The binder covers a mostly helical surface, together with an adjoining loop, on a DUF1844 domain-containing protein from a Planctomycetaceae bacterium. It is a nanobody (VHH), and all three of its CDR loops reach this surface.

Target sequence: MTDETQPTSSEGADEAEARRRDLENLPPPRFETLIQILSTQAVVALGMVPGPNGEVTREMPLARHFIDLLAILEEKTKGNRTPEENRNIDTALHELRIAFTHTSNQLKK

Starting nanobody: QVQLVETGGGLVQPGGSLRLSCTASGFISDFSIMTWYRQAPGKQRELVAVIFGDGGITNYTDSVRGRFTISRDNTKNMVYLQMNSLKPEDTAVYYCNVLASKSWGQGTQVTVSS

This is the structural model for those sequences.
Amino acid sequence: MTDETQPTSSEGADEAEARRRDLENLPPPRFETLIQILSTQAVVALGMVPGPNGEVTREMPLARHFIDLLAILEEKTKGNRTPEENRNIDTALHELRIAFTHTSNQLKK
Amino acid sequence: QVQLVETGGGLVQPGGSLRLSCTASGFISDFSIMTWYRQAPGKQRELVAVIFGDGGITNYTDSVRGRFTISRDNTKNMVYLQMNSLKPEDTAVYYCNVLASKSWGQGTQVTVSS
């Protein structure tokens, strides 16, 4: 005898509620938010911090890709940034390029 | 160029705890990659922990995972390393740095000994 009614998983309900709270608390749409999105993905791809699944992986072509995307953002917005925005994107690019070089040197051993 | 000063080191018994502090002379951007390194006598400097972003995205070398916690306090412009369950092999000079920096501070000595 099989129960025709299947209860909804408590994990599904918890995920839906967590998603609803995330959507209610989105970060402000600022230039720095764009930098953070690209920078975080580069740092994850460098294997410096865990990705969304909690695993640490190193994917150097992907890290290069996100750094290059951030470089395009910097180039396409030249002359249309505040001084603070200039410092933030310059810092992000500088840090990520150094991190890429350090990681590459470790791999060449 | 941000100047970084490490404090909080000392002599501690195995199983003990220490909290290291890193004080910056200027603002540390949320887009800086903040690190703790250590160097034991006769060894190369090794990465211990990293923190990135204003949400505290962190990672650790395997030998300290679960025992050490890196954190930052944006209001005080400080970075911390909480070290628990210390072992003799954690004996080293500990350095805080911004990843892109080319200069190192004096560090702070941590000695774990019976």
């Amino acid at each position: 005898m099989t129960d025709e009614t299947q209860p909804t998983s408590s994990e599904g309900a918890d995920e839906a509620e967590a998603r609803r709270r995330d959507l209610e608390n989105l970060p402000p749409p600022r230039f720095e938010t764009l930098i953070q999105i690209l920078s975080t993905q580069a740092v994850v791809a460098l294997g410096m911090v865990p990705g969304p699944n909690g695993e640490v992986t190193r994917e150097m072509p992907l890290a290069r890709h996100f750094i290059d995307l951030l470089a395009i953002l910097e180039e396409k917005t030249k002359g249309n940034r505040t001084p603070e925005e200039n410092r933030n994107i310059d810092t992000a690019l500088h840090e990520l390029r150094i991190a890429f070089t350090h990681t590459s040197n470790q791999l060449k051993k | 160029q941000v100047q970084l000063v490490e404090t909080g080191g000392g002599l501690v018994q195995p199983g003990g705890s220490l909290r290291l502090s890193c004080t910056a002379s200027g603002f540390i951007s949320d887009f800086s990659i903040m690190t703790w390194y250590r160097q034991a006598p006769g060894k190369q400097r090794e990465l211990v922990a990293v923190i990135f972003g204003d949400g505290g995205i962190t990672n650790y070398t395997d030998s300290v995972r679960g025992r050490f916690t890196i954190s930052r306090d944006n209001t005080k412009n400080m970075v911390y390393l909480q070290m628990n369950s210390l072992k003799p092999e954690d004996t080293a000079v500990y350095y805080c740095n911004v990843l892109a920096s080319k200069s190192w501070g004096q560090g702070t000595q941590v000695t774990v000994s019976s």

Residues are numbered sequentially along each chain, not by an antibody scheme, and every mutation is in the binder. All structures and effects on binding described here are computed predictions, not laboratory measurements.

## Candidate 1: F52L

F52L ranks far worse than the starting design. In CDR2, F52 lies against target S39, T40 and V43, whereas the leucine variant has no reliable pose. Leucine is also hydrophobic, but probably cannot replace the ring's broad, flat face.

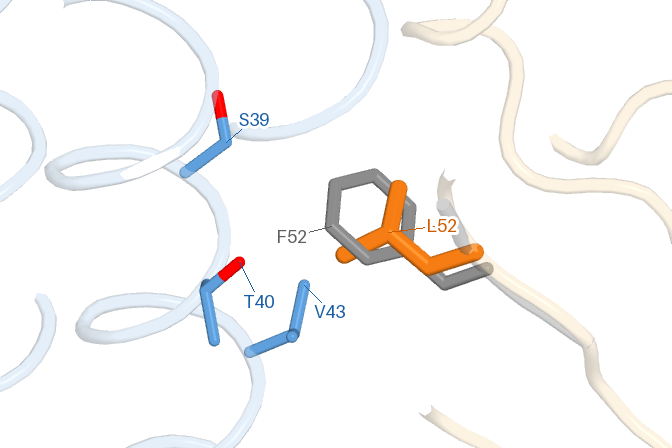
F52L beside target S39, T40 and V43, with the old side chain gray, the new one orange and target residues blue. Each close-up shows one of several predicted models, with close polar atoms joined by dashes; the text follows the consensus of the predictions, so the two can differ.

## Candidate 2: F31Q

F31Q is predicted to be strongly deleterious. F31, in CDR1, nestles among target E32, I35, Q36, N88 and A92, and with glutamine the complex becomes uncertain. Although several of these neighbors are polar, their carbon portions likely favor a ring over a flexible amide.

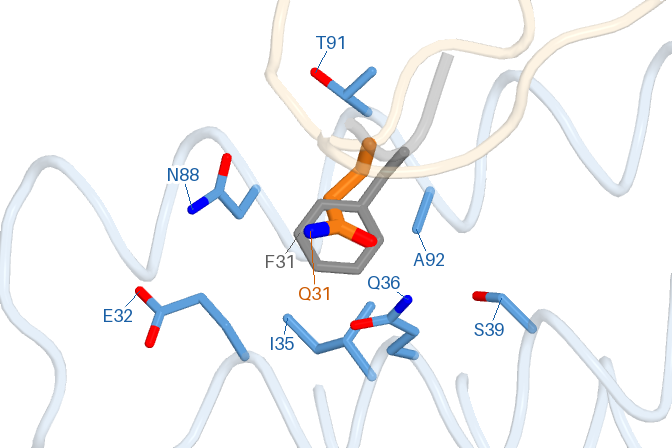
F31Q among target E32, I35, Q36, N88 and A92.

## Candidate 3: F31S

Predicted affinity decreases sharply with F31S. No dependable binding geometry emerges, plausibly because serine is too short to cover target I35 and A92 as phenylalanine does.

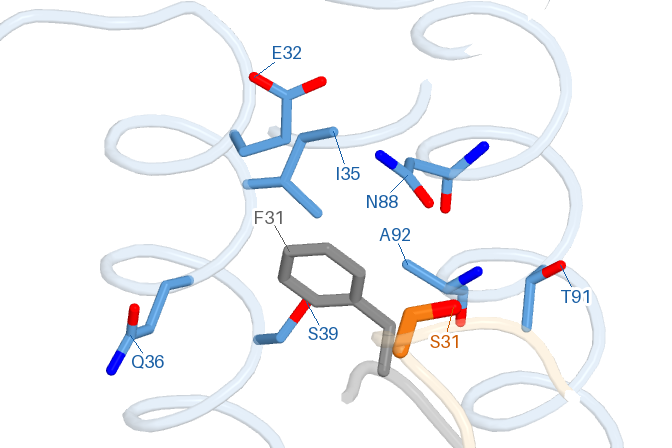
F31S overlaid on the earlier pose, near target I35, Q36 and A92.

## Candidate 4: S29R

S29R scores far below the starting design. The small CDR1 serine rests on target T91, while the arginine variant cannot be placed with confidence. A long, charged side chain may be hard to accommodate against this helix.

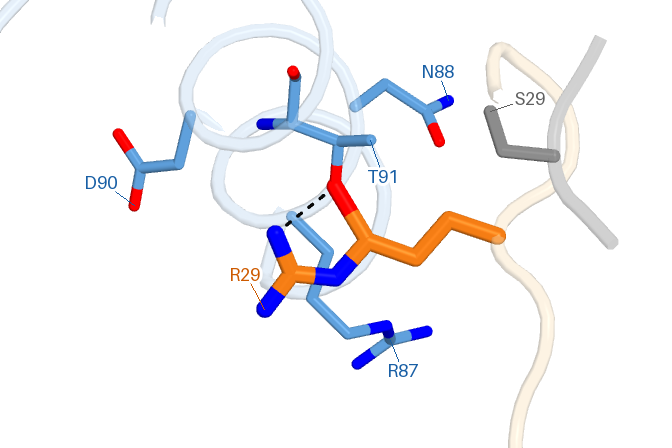
S29R with target R87, N88, D90 and T91.

## Candidate 5: I57L

I57L ranks better than the starting design and becomes the running best. Isoleucine at this CDR2 position touches target V49; leucine keeps that contact and also reaches T40. Moving the branch point outward seems to let a side chain of the same size bridge the target's loop and helix.

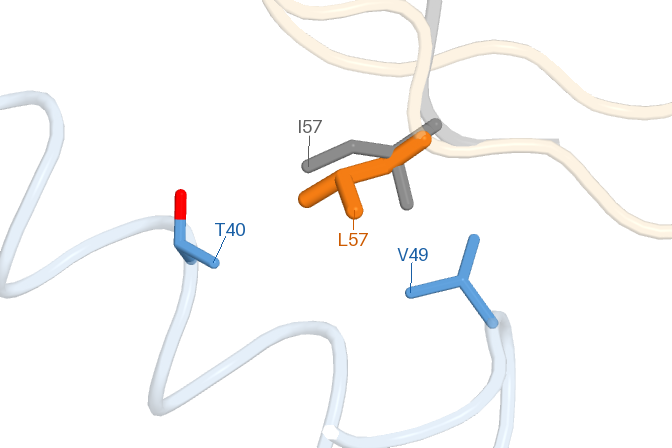
I57L with target T40 and V49.

## Candidate 6: F52Y

F52Y is expected to hurt badly relative to the running best, which now carries L57. The original ring's fit against target S39, T40 and V43 gives way to an uncertain pose. Tyrosine adds only a hydroxyl, suggesting that the site lacks room or a partner for it.

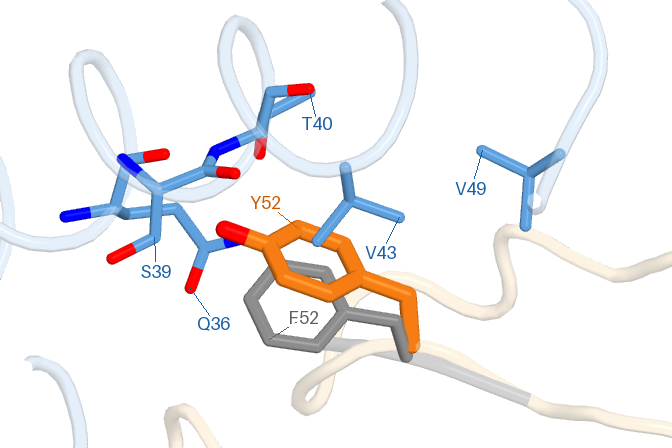
F52Y overlaid on the earlier pose, near target S39, T40 and V43.

## Candidate 7: N59G

With N59G, the design ranks far worse. N59, in CDR2, hydrogen-bonds to the backbone of target M48 and leans on V49 and P50. Glycine has no side chain to do either, and its flexibility may further loosen the binder, which finds no reliable placement.

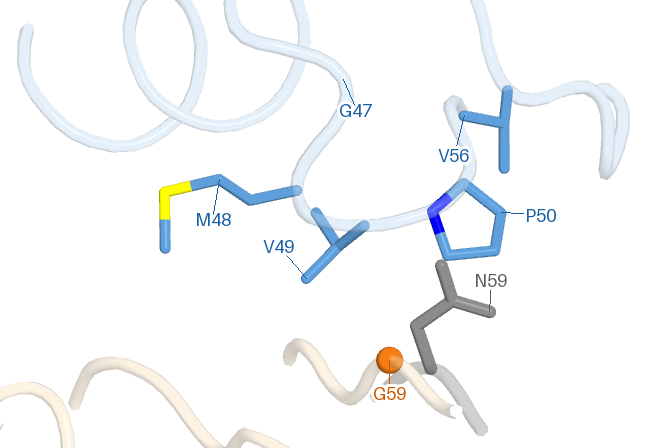
N59G beside target M48, V49 and P50.

## Candidate 8: I33H

I33H scores far below the running best. In CDR1, I33 contacts target M48 and makes a backbone hydrogen bond to E95; the histidine complex is too uncertain to interpret. That bond needs no particular side chain, so the likelier problem is a polar ring against methionine.

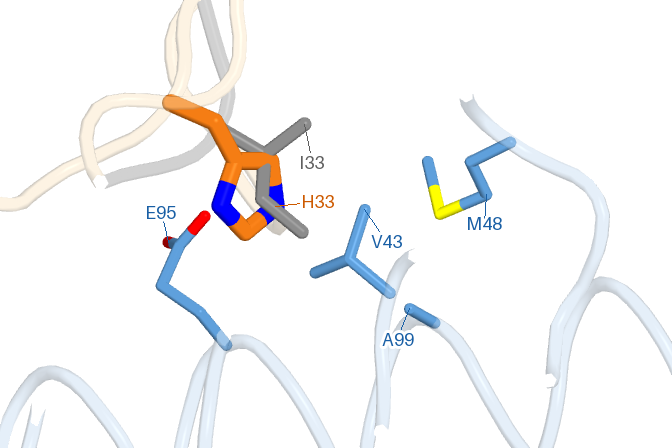
I33H overlaid on the earlier pose, near target M48 and E95.

## Candidate 9: F31K

F31K causes a large decrease in predicted affinity. Lysine could in principle pair with target E32, yet no convincing pose results. As with glutamine and serine, losing the ring's packing around target I35 and A92 appears to matter most.

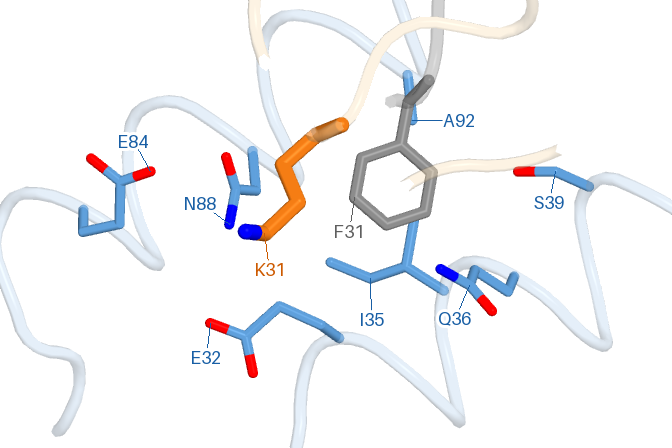
F31K among target E32, I35, Q36 and A92.

## Candidate 10: L57K

L57K is predicted to be highly deleterious. Leucine spans target T40 and V49, while lysine leaves the binding mode unresolved. An unbranched, charged side chain presumably suits this largely nonpolar contact less well than leucine or isoleucine.

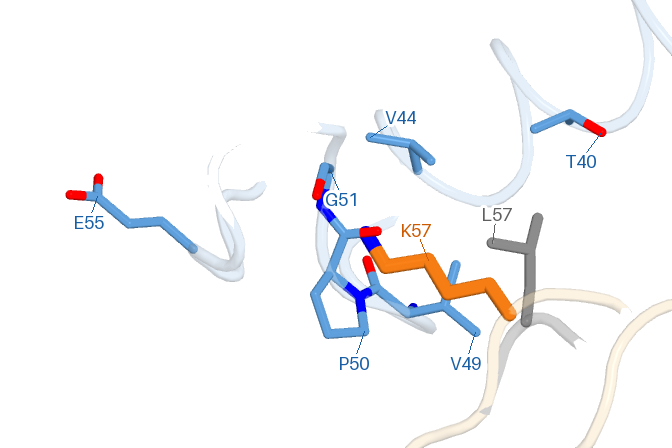
L57K overlaid on the earlier pose, near target T40, V49 and P50.

## Candidate 11: L99F

L99F scores above the running best and replaces it, with L57 retained. In CDR3, phenylalanine keeps leucine's contacts with target M48 and A99 and adds H102. Next door, binder A100 trades its contact with target I98 for H102. The larger ring probably helps by covering more of this helix.

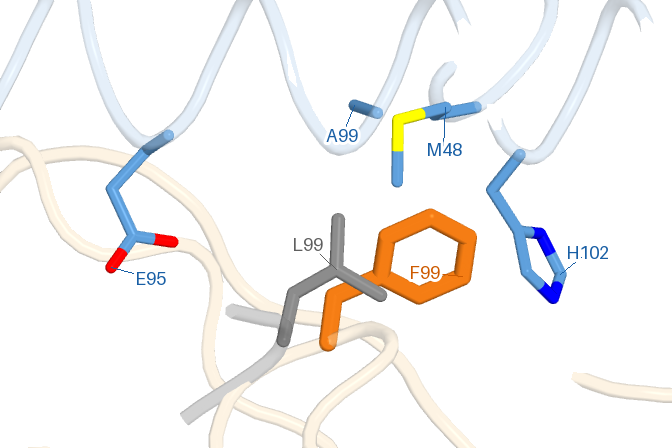
L99F with target M48, E95, A99 and H102.

## Candidate 12: F31G

F31G ranks far worse than the running best. Glycine removes the entire side chain that sits among target E32, I35, Q36, N88 and A92, and the pose becomes unreliable. This reinforces the reading of F31 as an anchor.

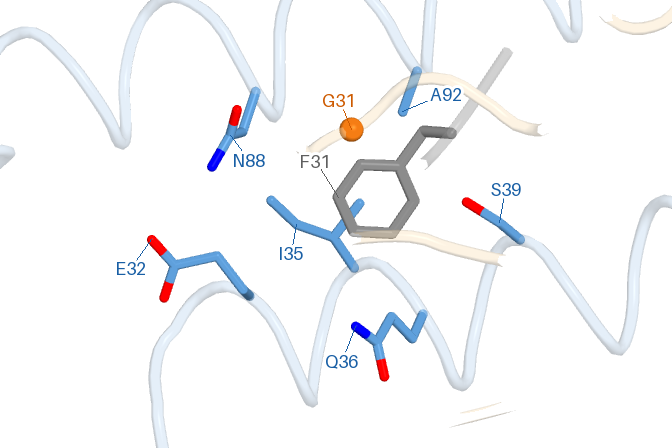
F31G among target E32, I35, Q36, N88 and A92.

## Candidate 13: N59K

N59K is expected to hurt considerably. Asparagine bonds to the target's M48 backbone beside V49 and P50, but lysine yields no trustworthy complex. Since glycine also fares poorly, the reach and hydrogen-bonding geometry of the short amide seem important.

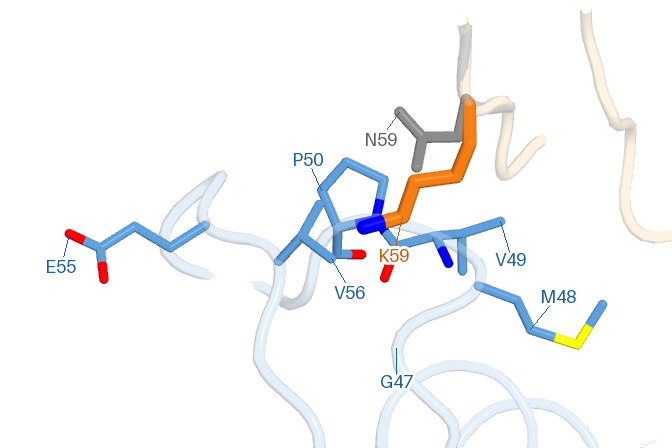
N59K overlaid on the earlier pose, near target M48, V49 and P50.

## Candidate 14: D54F

Predicted affinity decreases steeply with D54F. D54, in CDR2, has no persistent contact with the target, yet the phenylalanine variant lacks a credible pose. The contacts do not explain this; crowding or an altered CDR2 turn is possible.

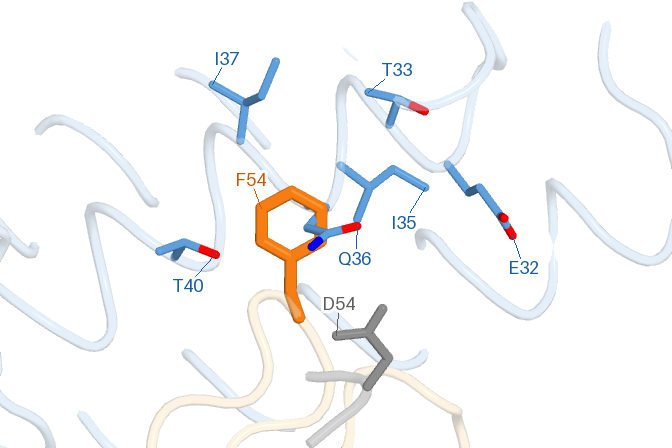
D54F overlaid on the earlier pose, near target E32, T33, Q36 and T40.

## Candidate 15: F52P

F52P scores far below the running best. Proline gives up the aromatic surface facing target S39, T40 and V43, and no secure pose is found. Its constrained backbone may also distort CDR2.

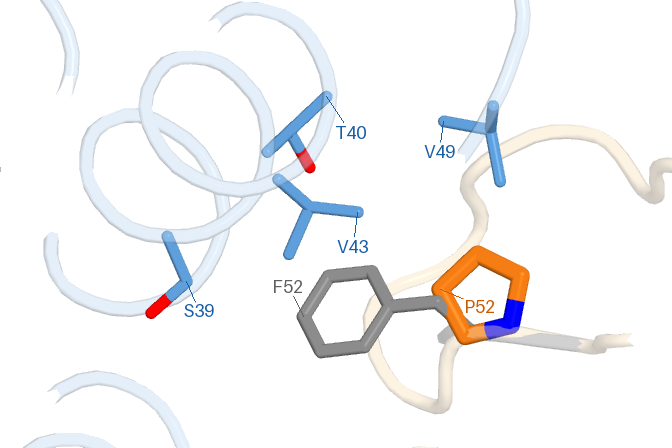
F52P overlaid on the earlier pose, near target S39, T40 and V43.

## Candidate 16: D30R

D30R is predicted to be beneficial, and it joins L57 and F99 in the running best. The CDR1 aspartate makes no lasting target contact, whereas arginine forms a salt bridge with target E32 and a hydrogen bond to Q36. Reversing the charge likely turns a mild repulsion into an attraction.

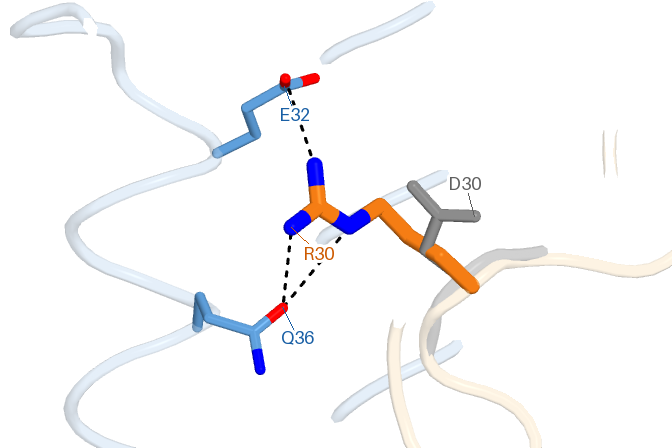
D30R with target E32 and Q36.

## Candidate 17: S29K

S29K ranks worse and is not carried forward. Lysine touches target T91 just as serine does. Elsewhere, binder I33 regains its backbone hydrogen bond to target E95, and binder N59 its packing against M48, so the contacts do not account for the decline. Together with S29R, it suggests that long, positive side chains are a poor match here.

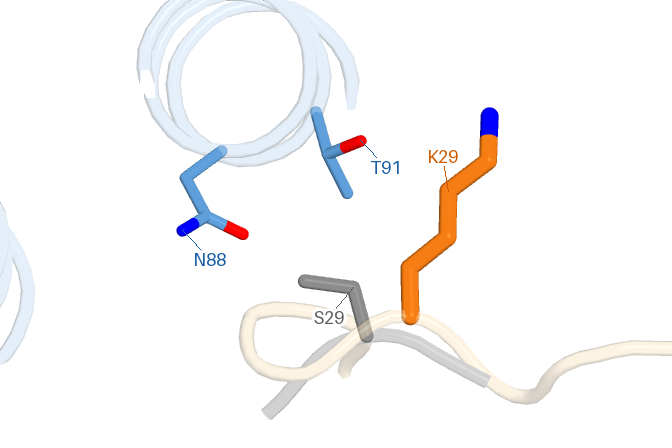
S29K with target N88 and T91.

## Candidate 18: S32N

S32N is predicted to be strongly deleterious. This CDR1 serine only grazes target T91 and E95, and with asparagine the binder's position is uncertain. Such light contacts offer little explanation, though the space may admit only a small residue.

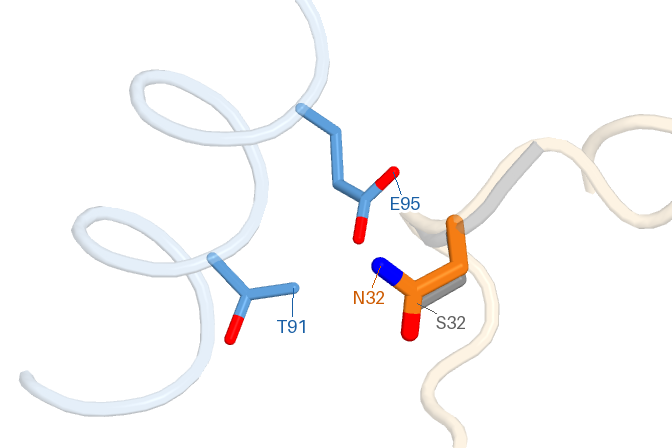
S32N overlaid on the earlier pose, near target T91 and E95.

## The resulting design

The overall best is candidate 16, which combines D30R, I57L and L99F. It ranks far better than the starting design, and its interface is predicted with confidence.

Final sequence: QVQLVETGGGLVQPGGSLRLSCTASGFISRFSIMTWYRQAPGKQRELVAVIFGDGGLTNYTDSVRGRFTISRDNTKNMVYLQMNSLKPEDTAVYYCNVFASKSWGQGTQVTVSS

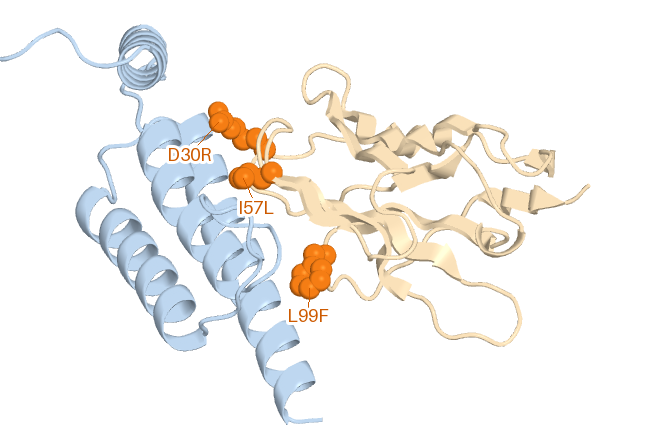
The final complex, with the target pale blue, the binder pale orange and side chains that differ from the start as orange spheres.

## What this target wants

The predictions favor phenylalanine at binder positions 31, 52 and 99. F31 sits among target E32, I35, Q36, N88 and A92, F52 covers S39 and V43, and F99 meets M48, A99 and H102. Around the target loop, they favor branched hydrophobic side chains, with binder I33 against M48 and binder L57 across T40 and V49, plus asparagine at 59 to bond with the M48 backbone. Positive charge is expected to help at position 30, where arginine reaches target E32 and Q36.

The predictions argue against small or polar replacements for F31 and against leucine, proline or even tyrosine at 52. They also disfavor lysine at 57 or 59, glycine at 59, histidine at 33, and long basic residues at 29. Binder S29, S32 and D54 are best left as they are on this evidence: having little contact with the target does not make a position safe to enlarge.